A minibinder against a lipoyl-binding domain

The target is a lipoyl-binding domain-containing protein from Thermodesulfobacteriota: MKSEIISPMPGIVVDVLVNKGDSVLAGQDAVIIESMKMENPLRAPADGTVADVLVAKNDNVAMNQVLVIIN

The starting design is a 77-residue minibinder: SMSEEEIRRVEEEIREVLREIYREVGILVTDEMIEMPIRFLREEPREFVEGMRELLKRVSEEHQRRFYELVEERMRQ

Structure prediction before any mutation:
Amino acid sequence: MKSEIISPMPGIVVDVLVNKGDSVLAGQDAVIIESMKMENPLRAPADGTVADVLVAKNDNVAMNQVLVIIN
Amino acid sequence: SMSEEEIRRVEEEIREVLREIYREVGILVTDEMIEMPIRFLREEPREFVEGMRELLKRVSEEHQRRFYELVEERMRQ
Repeated sequence: MKSEIISPMPGIVVDVLVNKGDSVLAGQDAVIIESMKMENPLRAPADGTVADVLVAKNDNVAMNQVLVIIN
Repeated sequence: SMSEEEIRRVEEEIREVLREIYREVGILVTDEMIEMPIRFLREEPREFVEGMRELLKRVSEEHQRRFYELVEERMRQ
């Protein structure tokens, strides 16, 4: 089953901690965004494999933008 | 105006409707991640509503109405 990591608020990508092809576990930090002067880790919602990474460090992201696709 | 207790109740209902909205569009969201939109609502409520607009087009009319009713109630503070 496919899952997505979205940005639940607008922000700036501080770090991307995963690459396409990586295995991830539920709860694993995948992307860190800065929003409203706080760093917010965005975590894999389920175990899986990273199918795609759609953002890079320093990108601006919008609310509900898809950042990582996990299979 | 609403008391702090009433604000918390409305925000809890907003958390519930956000979970339903994300589930309906196929986005898996943990309880921890739901707190981020709530913080955004508290700090920049108009930008929060604007940010949700496109996603809301993809959900049932009932979830759309409930979302807007709850957020409008919250924003009256």

The site is a largely nonpolar patch around target Ile6, Pro8, Met9, Pro10, Leu42 and Met63, accompanied by polar Asn40, Arg43 and Asn64. The binder meets it mainly through its second helix, helped by the preceding loop and the first and third helices. All structures and changes in binding are computed, and none has been checked by measurement. Each mutant is made from, and compared with, the incumbent, the best design so far.

Mutant R39Y/L55S is predicted to behave as a severely compromised binder. In the incumbent, Arg39 lies against target Met38 and hydrogen-bonds to target Asn40, while Leu55 grazes target Asn64. The mutant cannot be placed reliably. Tyrosine may fail to reproduce arginine's interactions, or serine may weaken the packing of the third helix.

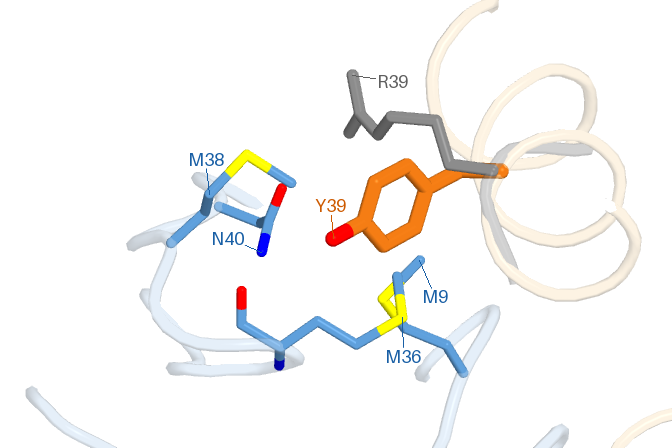
R39Y is overlaid on the earlier pose near target Met38 and Asn40, with the old side chain gray, the new one orange and target residues blue. The close-ups each come from a single predicted structure, whose polar contacts are dashed; a bond that most other predictions lack is treated as absent in the text.

For L28G/F40R, predicted binding worsens sharply. Binder Leu28, in the loop, rests on target Pro45, and binder Phe40, in the second helix, covers target Met9, Pro10 and Met63. No dependable pose remains, plausibly because glycine removes one nonpolar contact while arginine brings charge into another.

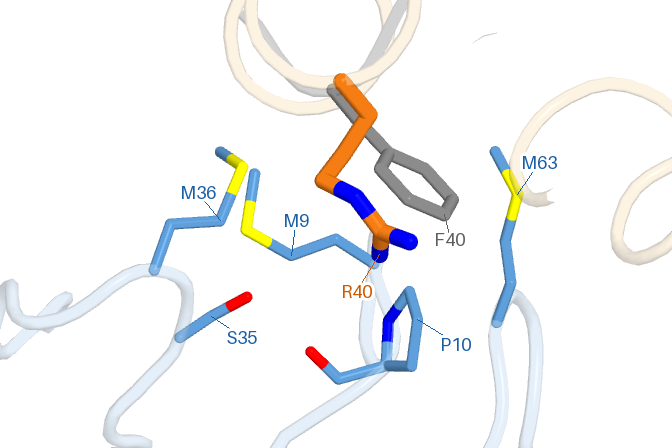
F40R is overlaid on the earlier pose beside target Met9, Pro10 and Met63.

According to the prediction, E43F/M52N makes the binder better at holding the target. Phe43, in the second helix, keeps glutamate's contact with target Met36 and also reaches Lys37. Asn52, in the third helix, still touches target Met63 and adds a hydrogen bond to Asn64. Binder Met33 gains target Pro45, although binder Tyr22 and Arg39 lose their hydrogen bonds and Phe48 eases away from target Met63. A ring suits methionine and one amide suits another, so either replacement could contribute. Both are carried forward.

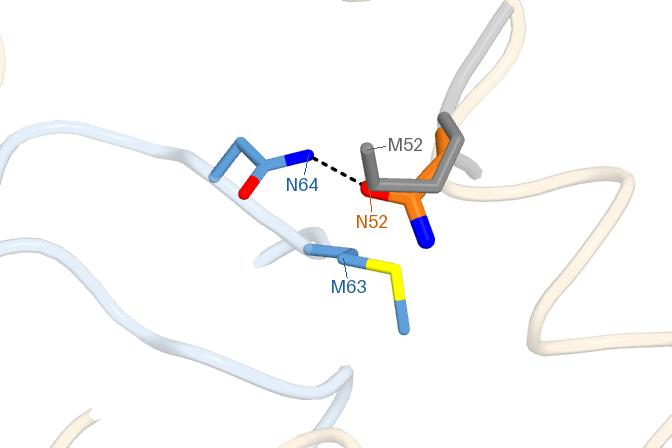
M52N is shown with target Met63 and Asn64.

Mutant M36A/P37L/R39E/F43R is modelled as a much poorer binder. Binder Met36, in the second helix, spans target Pro8, Met9, Asn40 and Leu42, whereas alanine reaches only Met9. Leu37 adds target Met9 to proline's contact with Pro8, and Glu39 and Arg43 of the binder remain against target Met36. The pose shifts, and binder Asn52 leaves target Met63. Lost methionine packing is a likely cause, though it is not isolated.

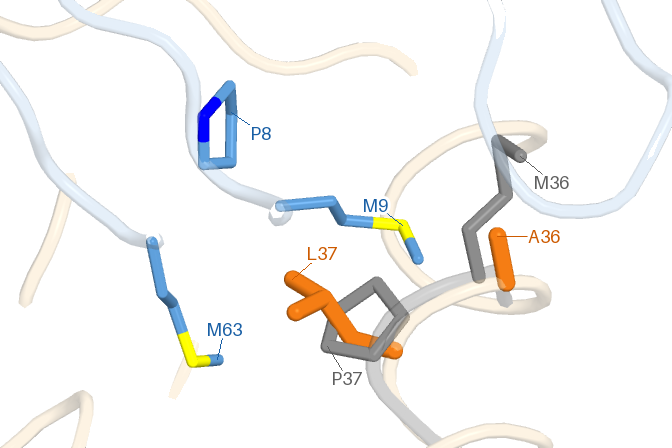
M36A and P37L are shown near target Pro8, Met9 and Met63, with the old binder overlaid on the new pose.

With I27L/L28F/E32W/N52W, computed binding worsens. In the loop, Leu27 keeps target Ile6, and Phe28 extends from target Pro45 to Gly27 and Arg43. Trp32 gives up the salt bridge to target Arg43 for packing against Pro8, Asn40 and Leu42 and a hydrogen bond to the Pro41 backbone. Trp52 touches target Asn64 without hydrogen bonding. As the pose shifts, binder Met36 loses target Pro8 and Asn40. The new aromatic contacts apparently do not repay what they displace.

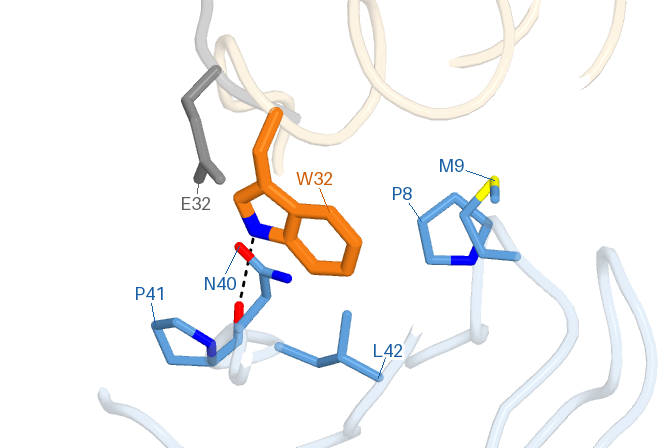
E32W is shown near target Pro8, Asn40, Pro41 and Leu42, with the old binder overlaid on the new pose.

By the prediction, F43Q/L55Y leaves the binder far worse at holding the target. The incumbent's Phe43 meets target Met36 and Lys37, and its Leu55 meets target Asn64. The mutant's placement is uncertain. Glutamine gives up the aromatic face, and tyrosine may be too bulky at position 55.

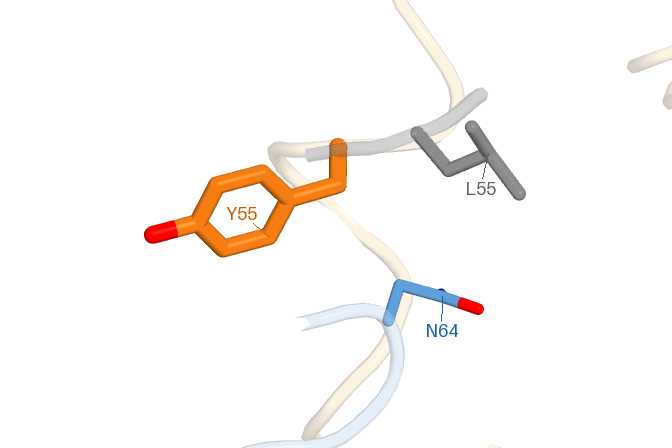
L55Y is overlaid on the earlier pose beside target Asn64.

Mutant F43W/G51W is expected to be a greatly weakened binder. Trp43 preserves the contacts with target Met36 and Lys37. Gly51, in the third helix, only brushes target Met63 and Asn64, whereas Trp51 lies against Pro10, Ala62 and Met63. Binder Tyr22 regains its hydrogen bond, while Met33 loses target Pro45. These mostly added contacts do not explain the decline.

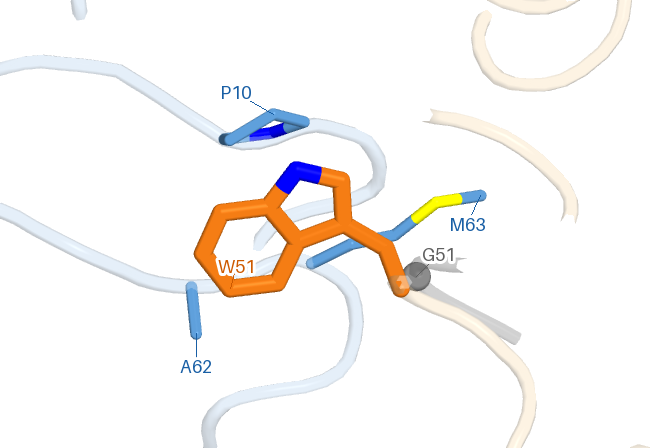
G51W is shown with target Pro10, Ala62 and Met63.

In the case of L18T/M36A/F40L/F43R, predicted binding falls steeply. Binder Leu18 has no lasting target contact, but Met36, Phe40 and Phe43 form the nonpolar face of the second helix, covering target Pro8 to Pro10 and target Met36. Shrinking that face and adding charge probably accounts for the lack of a credible pose.

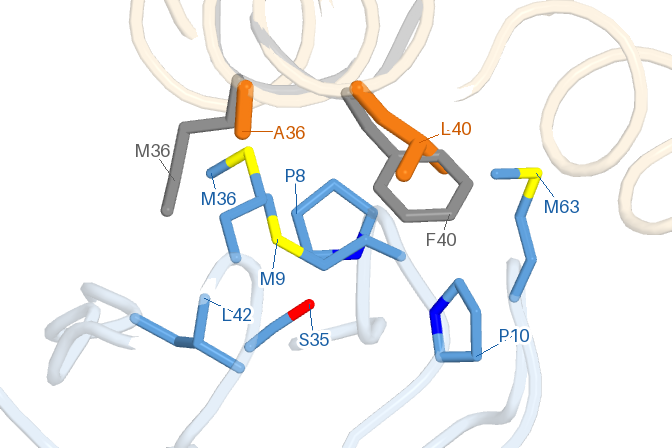
F40L and M36A are overlaid on the earlier pose near target Pro8, Met9, Pro10 and Leu42.

According to the model, M33T/M36W/F40M/E47V makes the binder much worse at holding the target. The pose shifts, and position 33 moves from target Pro45 to Pro8. Trp36 gains target Met36 and Met38 but loses Leu42, while Met40 keeps target Pro10 and Met63 but loses Met9 and Met36. Val47 meets target Pro10, where glutamate had skimmed Met63, and binder Phe43 parts from target Met36. The face remains nonpolar, which suggests that shape matters too.

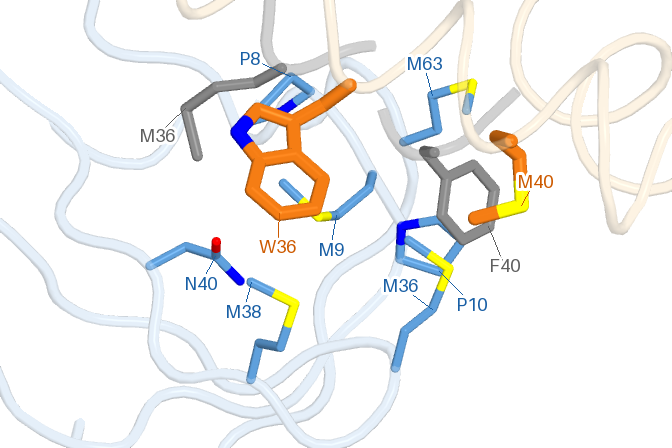
M36W and F40M are shown with target Pro8, Met9, Pro10, Met36 and Met63.

Mutant E32F/P37S/F48S/N52D is predicted to be a badly impaired binder. In the incumbent, Glu32 pairs with target Arg43, Pro37 sits on target Pro8, Phe48 grazes target Met63, and Asn52 hydrogen-bonds to target Asn64. No reliable pose emerges. Phenylalanine cannot form the salt bridge, serines offer little nonpolar surface, and aspartate lacks asparagine's donor group, so several causes are possible.

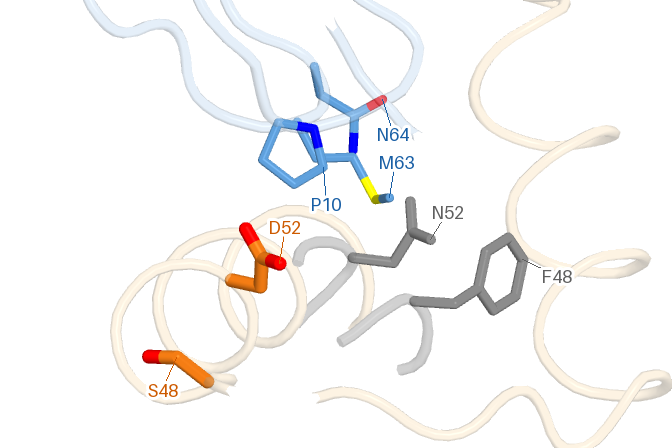
N52D and F48S are overlaid on the earlier pose near target Pro10, Met63 and Asn64.

For I27K/F43Y, modelled binding worsens. Lys27 retains the loop's contact with target Ile6 and adds a salt bridge to Glu4. Tyr43 keeps target Met36 but loses Lys37, and binder Met33 moves from target Pro45 to Ile6. A salt bridge competes with water and may be worth too little to offset making both positions more polar.

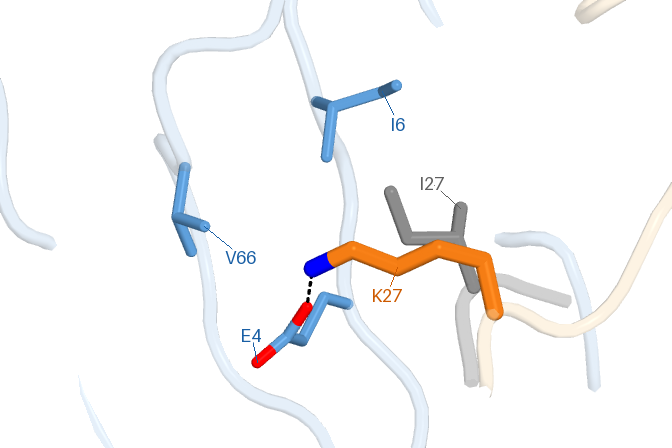
I27K is shown with target Glu4, Ile6 and Val66.

The prediction is that E44A/R58K makes the binder better at holding the target. Neither position 44, in a loop, nor position 58, in the third helix, touches the target consistently before or after, so the contacts offer no explanation. An effect on the binder's own conformation is possible. Both replacements pass into the incumbent.

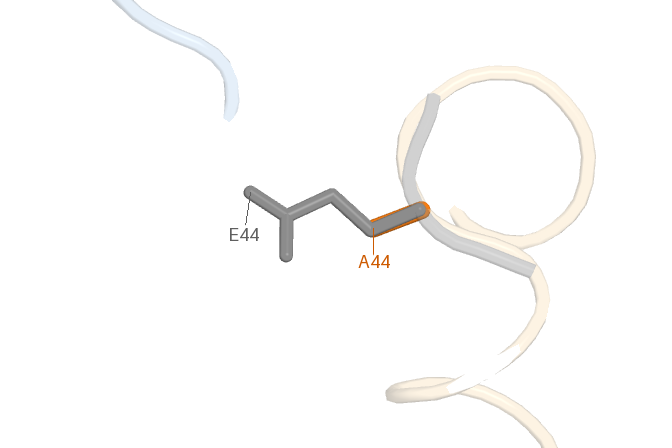
E44A is shown with no target residue near enough to draw.

Mutant L28S/M33L/F43D/F48M behaves in the model as a far weaker binder. The incumbent's Leu28 and Met33 both rest on target Pro45, its Phe43 on target Met36, and its Phe48 lightly on target Met63. The mutant has no well-defined placement. Serine and aspartate are the likelier causes, since they remove nonpolar surface, though the starting design does accommodate an acid at position 43.

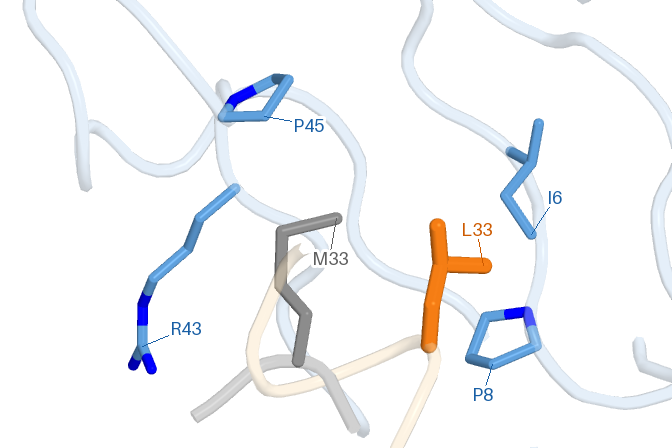
M33L is overlaid on the earlier pose near target Ile6, Pro8, Arg43 and Pro45.

With M2L/P37L/L41A/R74H, predicted binding improves. Only position 37 makes steady contact, and leucine, like proline, meets target Pro8. Binder Tyr22 recovers its hydrogen bond to target Asn64, and binder Glu32 adds packing against target Arg43. Binder Met33 trades target Pro45 for Pro8, while binder Leu55 draws back from target Asn64. Removing proline may let the second helix settle better, but P37L also appears in the unsuccessful mutant with M36A and cannot be credited alone. All four replacements are kept.

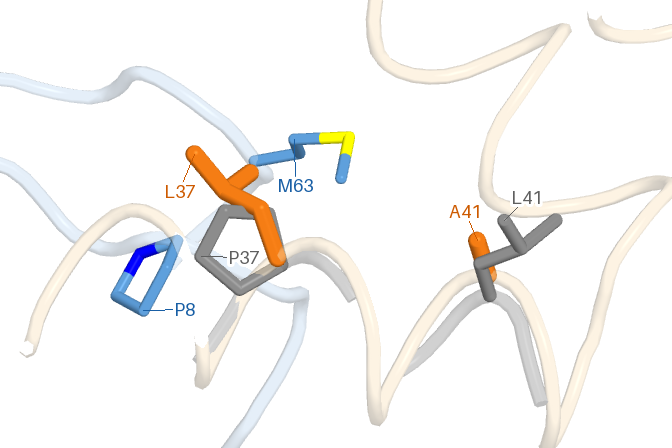
P37L and L41A are shown with target Pro8 and Met63.

According to the prediction, R39E/E47F makes the binder far worse at holding the target. Binder Arg39 lies along target Met36, whereas the shorter Glu39 scarcely reaches that residue or Met38. Phe47 finds no steady partner in place of glutamate's faint contact with target Met63, and the backbone of binder Gly51 loses a hydrogen bond to target Asn64. Either the reduced packing or the lost bond could contribute.

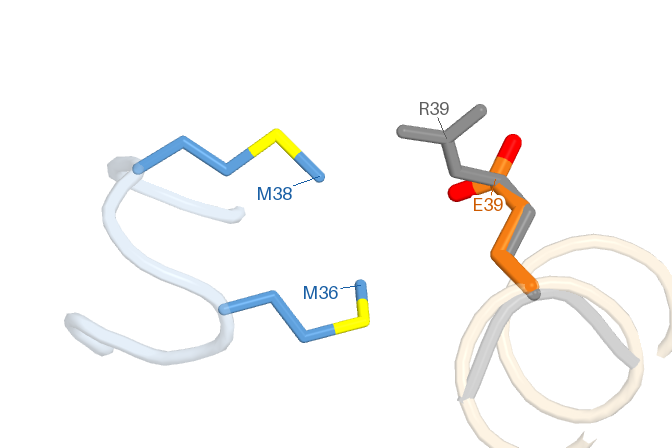
R39E is shown with target Met36 and Met38.

Mutant F43I/L55K is computed to be a severely compromised binder. The incumbent's Phe43 lies against target Met36, and its Leu55 just reaches target Asn64. The mutant yields no trustworthy pose. Branched isoleucine may substitute poorly for a flat ring, and lysine may disturb packing around the third helix.

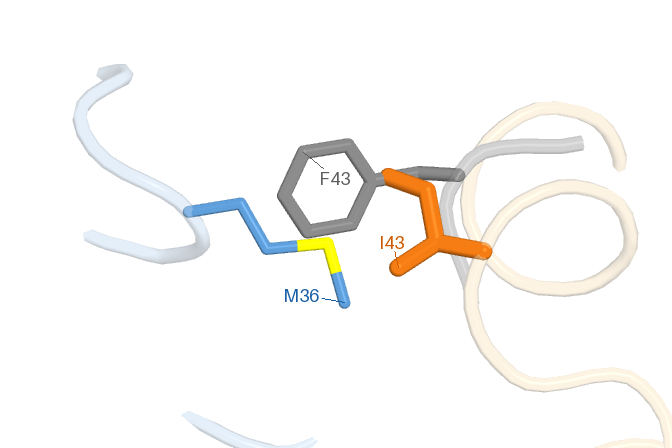
F43I is overlaid on the earlier pose beside target Met36.

The best design overall carries M2L, P37L, L41A, E43F, E44A, M52N, R58K and R74H. Its interface is modelled with confidence, and it is predicted to bind far better than the start.

Its sequence is: SLSEEEIRRVEEEIREVLREIYREVGILVTDEMIEMLIRFARFAPREFVEGNRELLKKVSEEHQRRFYELVEEHMRQ

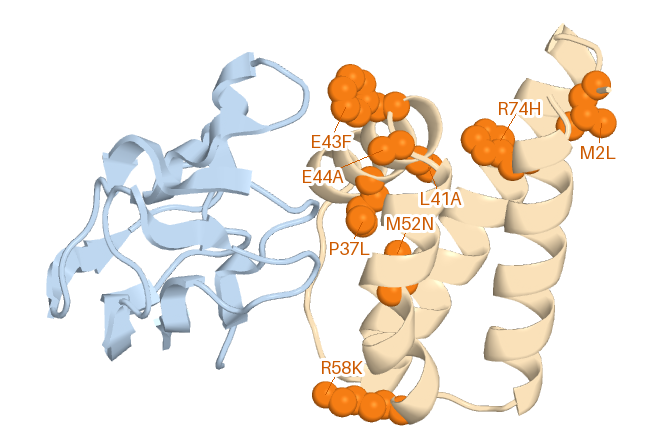
The final complex is shown with the target pale blue, the binder pale orange and side chains that differ from the start as orange spheres.

The predictions favor a closely fitted nonpolar face on the binder's second helix. Methionine at position 36 spans target Pro8, Met9, Asn40 and Leu42, and phenylalanine at 40 covers target Met9, Pro10, Met36 and Met63. Phenylalanine at 43 and the long arginine at 39 lie against target Met36. Binder Ile27, Leu28, Met33 and Leu37 extend this surface over target Ile6, Pro8 and Pro45. Around it, the favored polar partners are binder Glu32 for target Arg43, and binder Tyr22, Asn52 and the Gly51 backbone for target Asn64.

The predictions disfavor mutants that shrink or enlarge binder Met36, replace Phe40, Phe43, Arg39 or Leu55, trade Glu32 for an aromatic residue, or put tryptophan at 51 or 52. Because every mutant combines replacements, these preferences remain inferences. Taken together, they suggest that preserving the fit of the nonpolar face and its polar partners counts for more than adding contacts.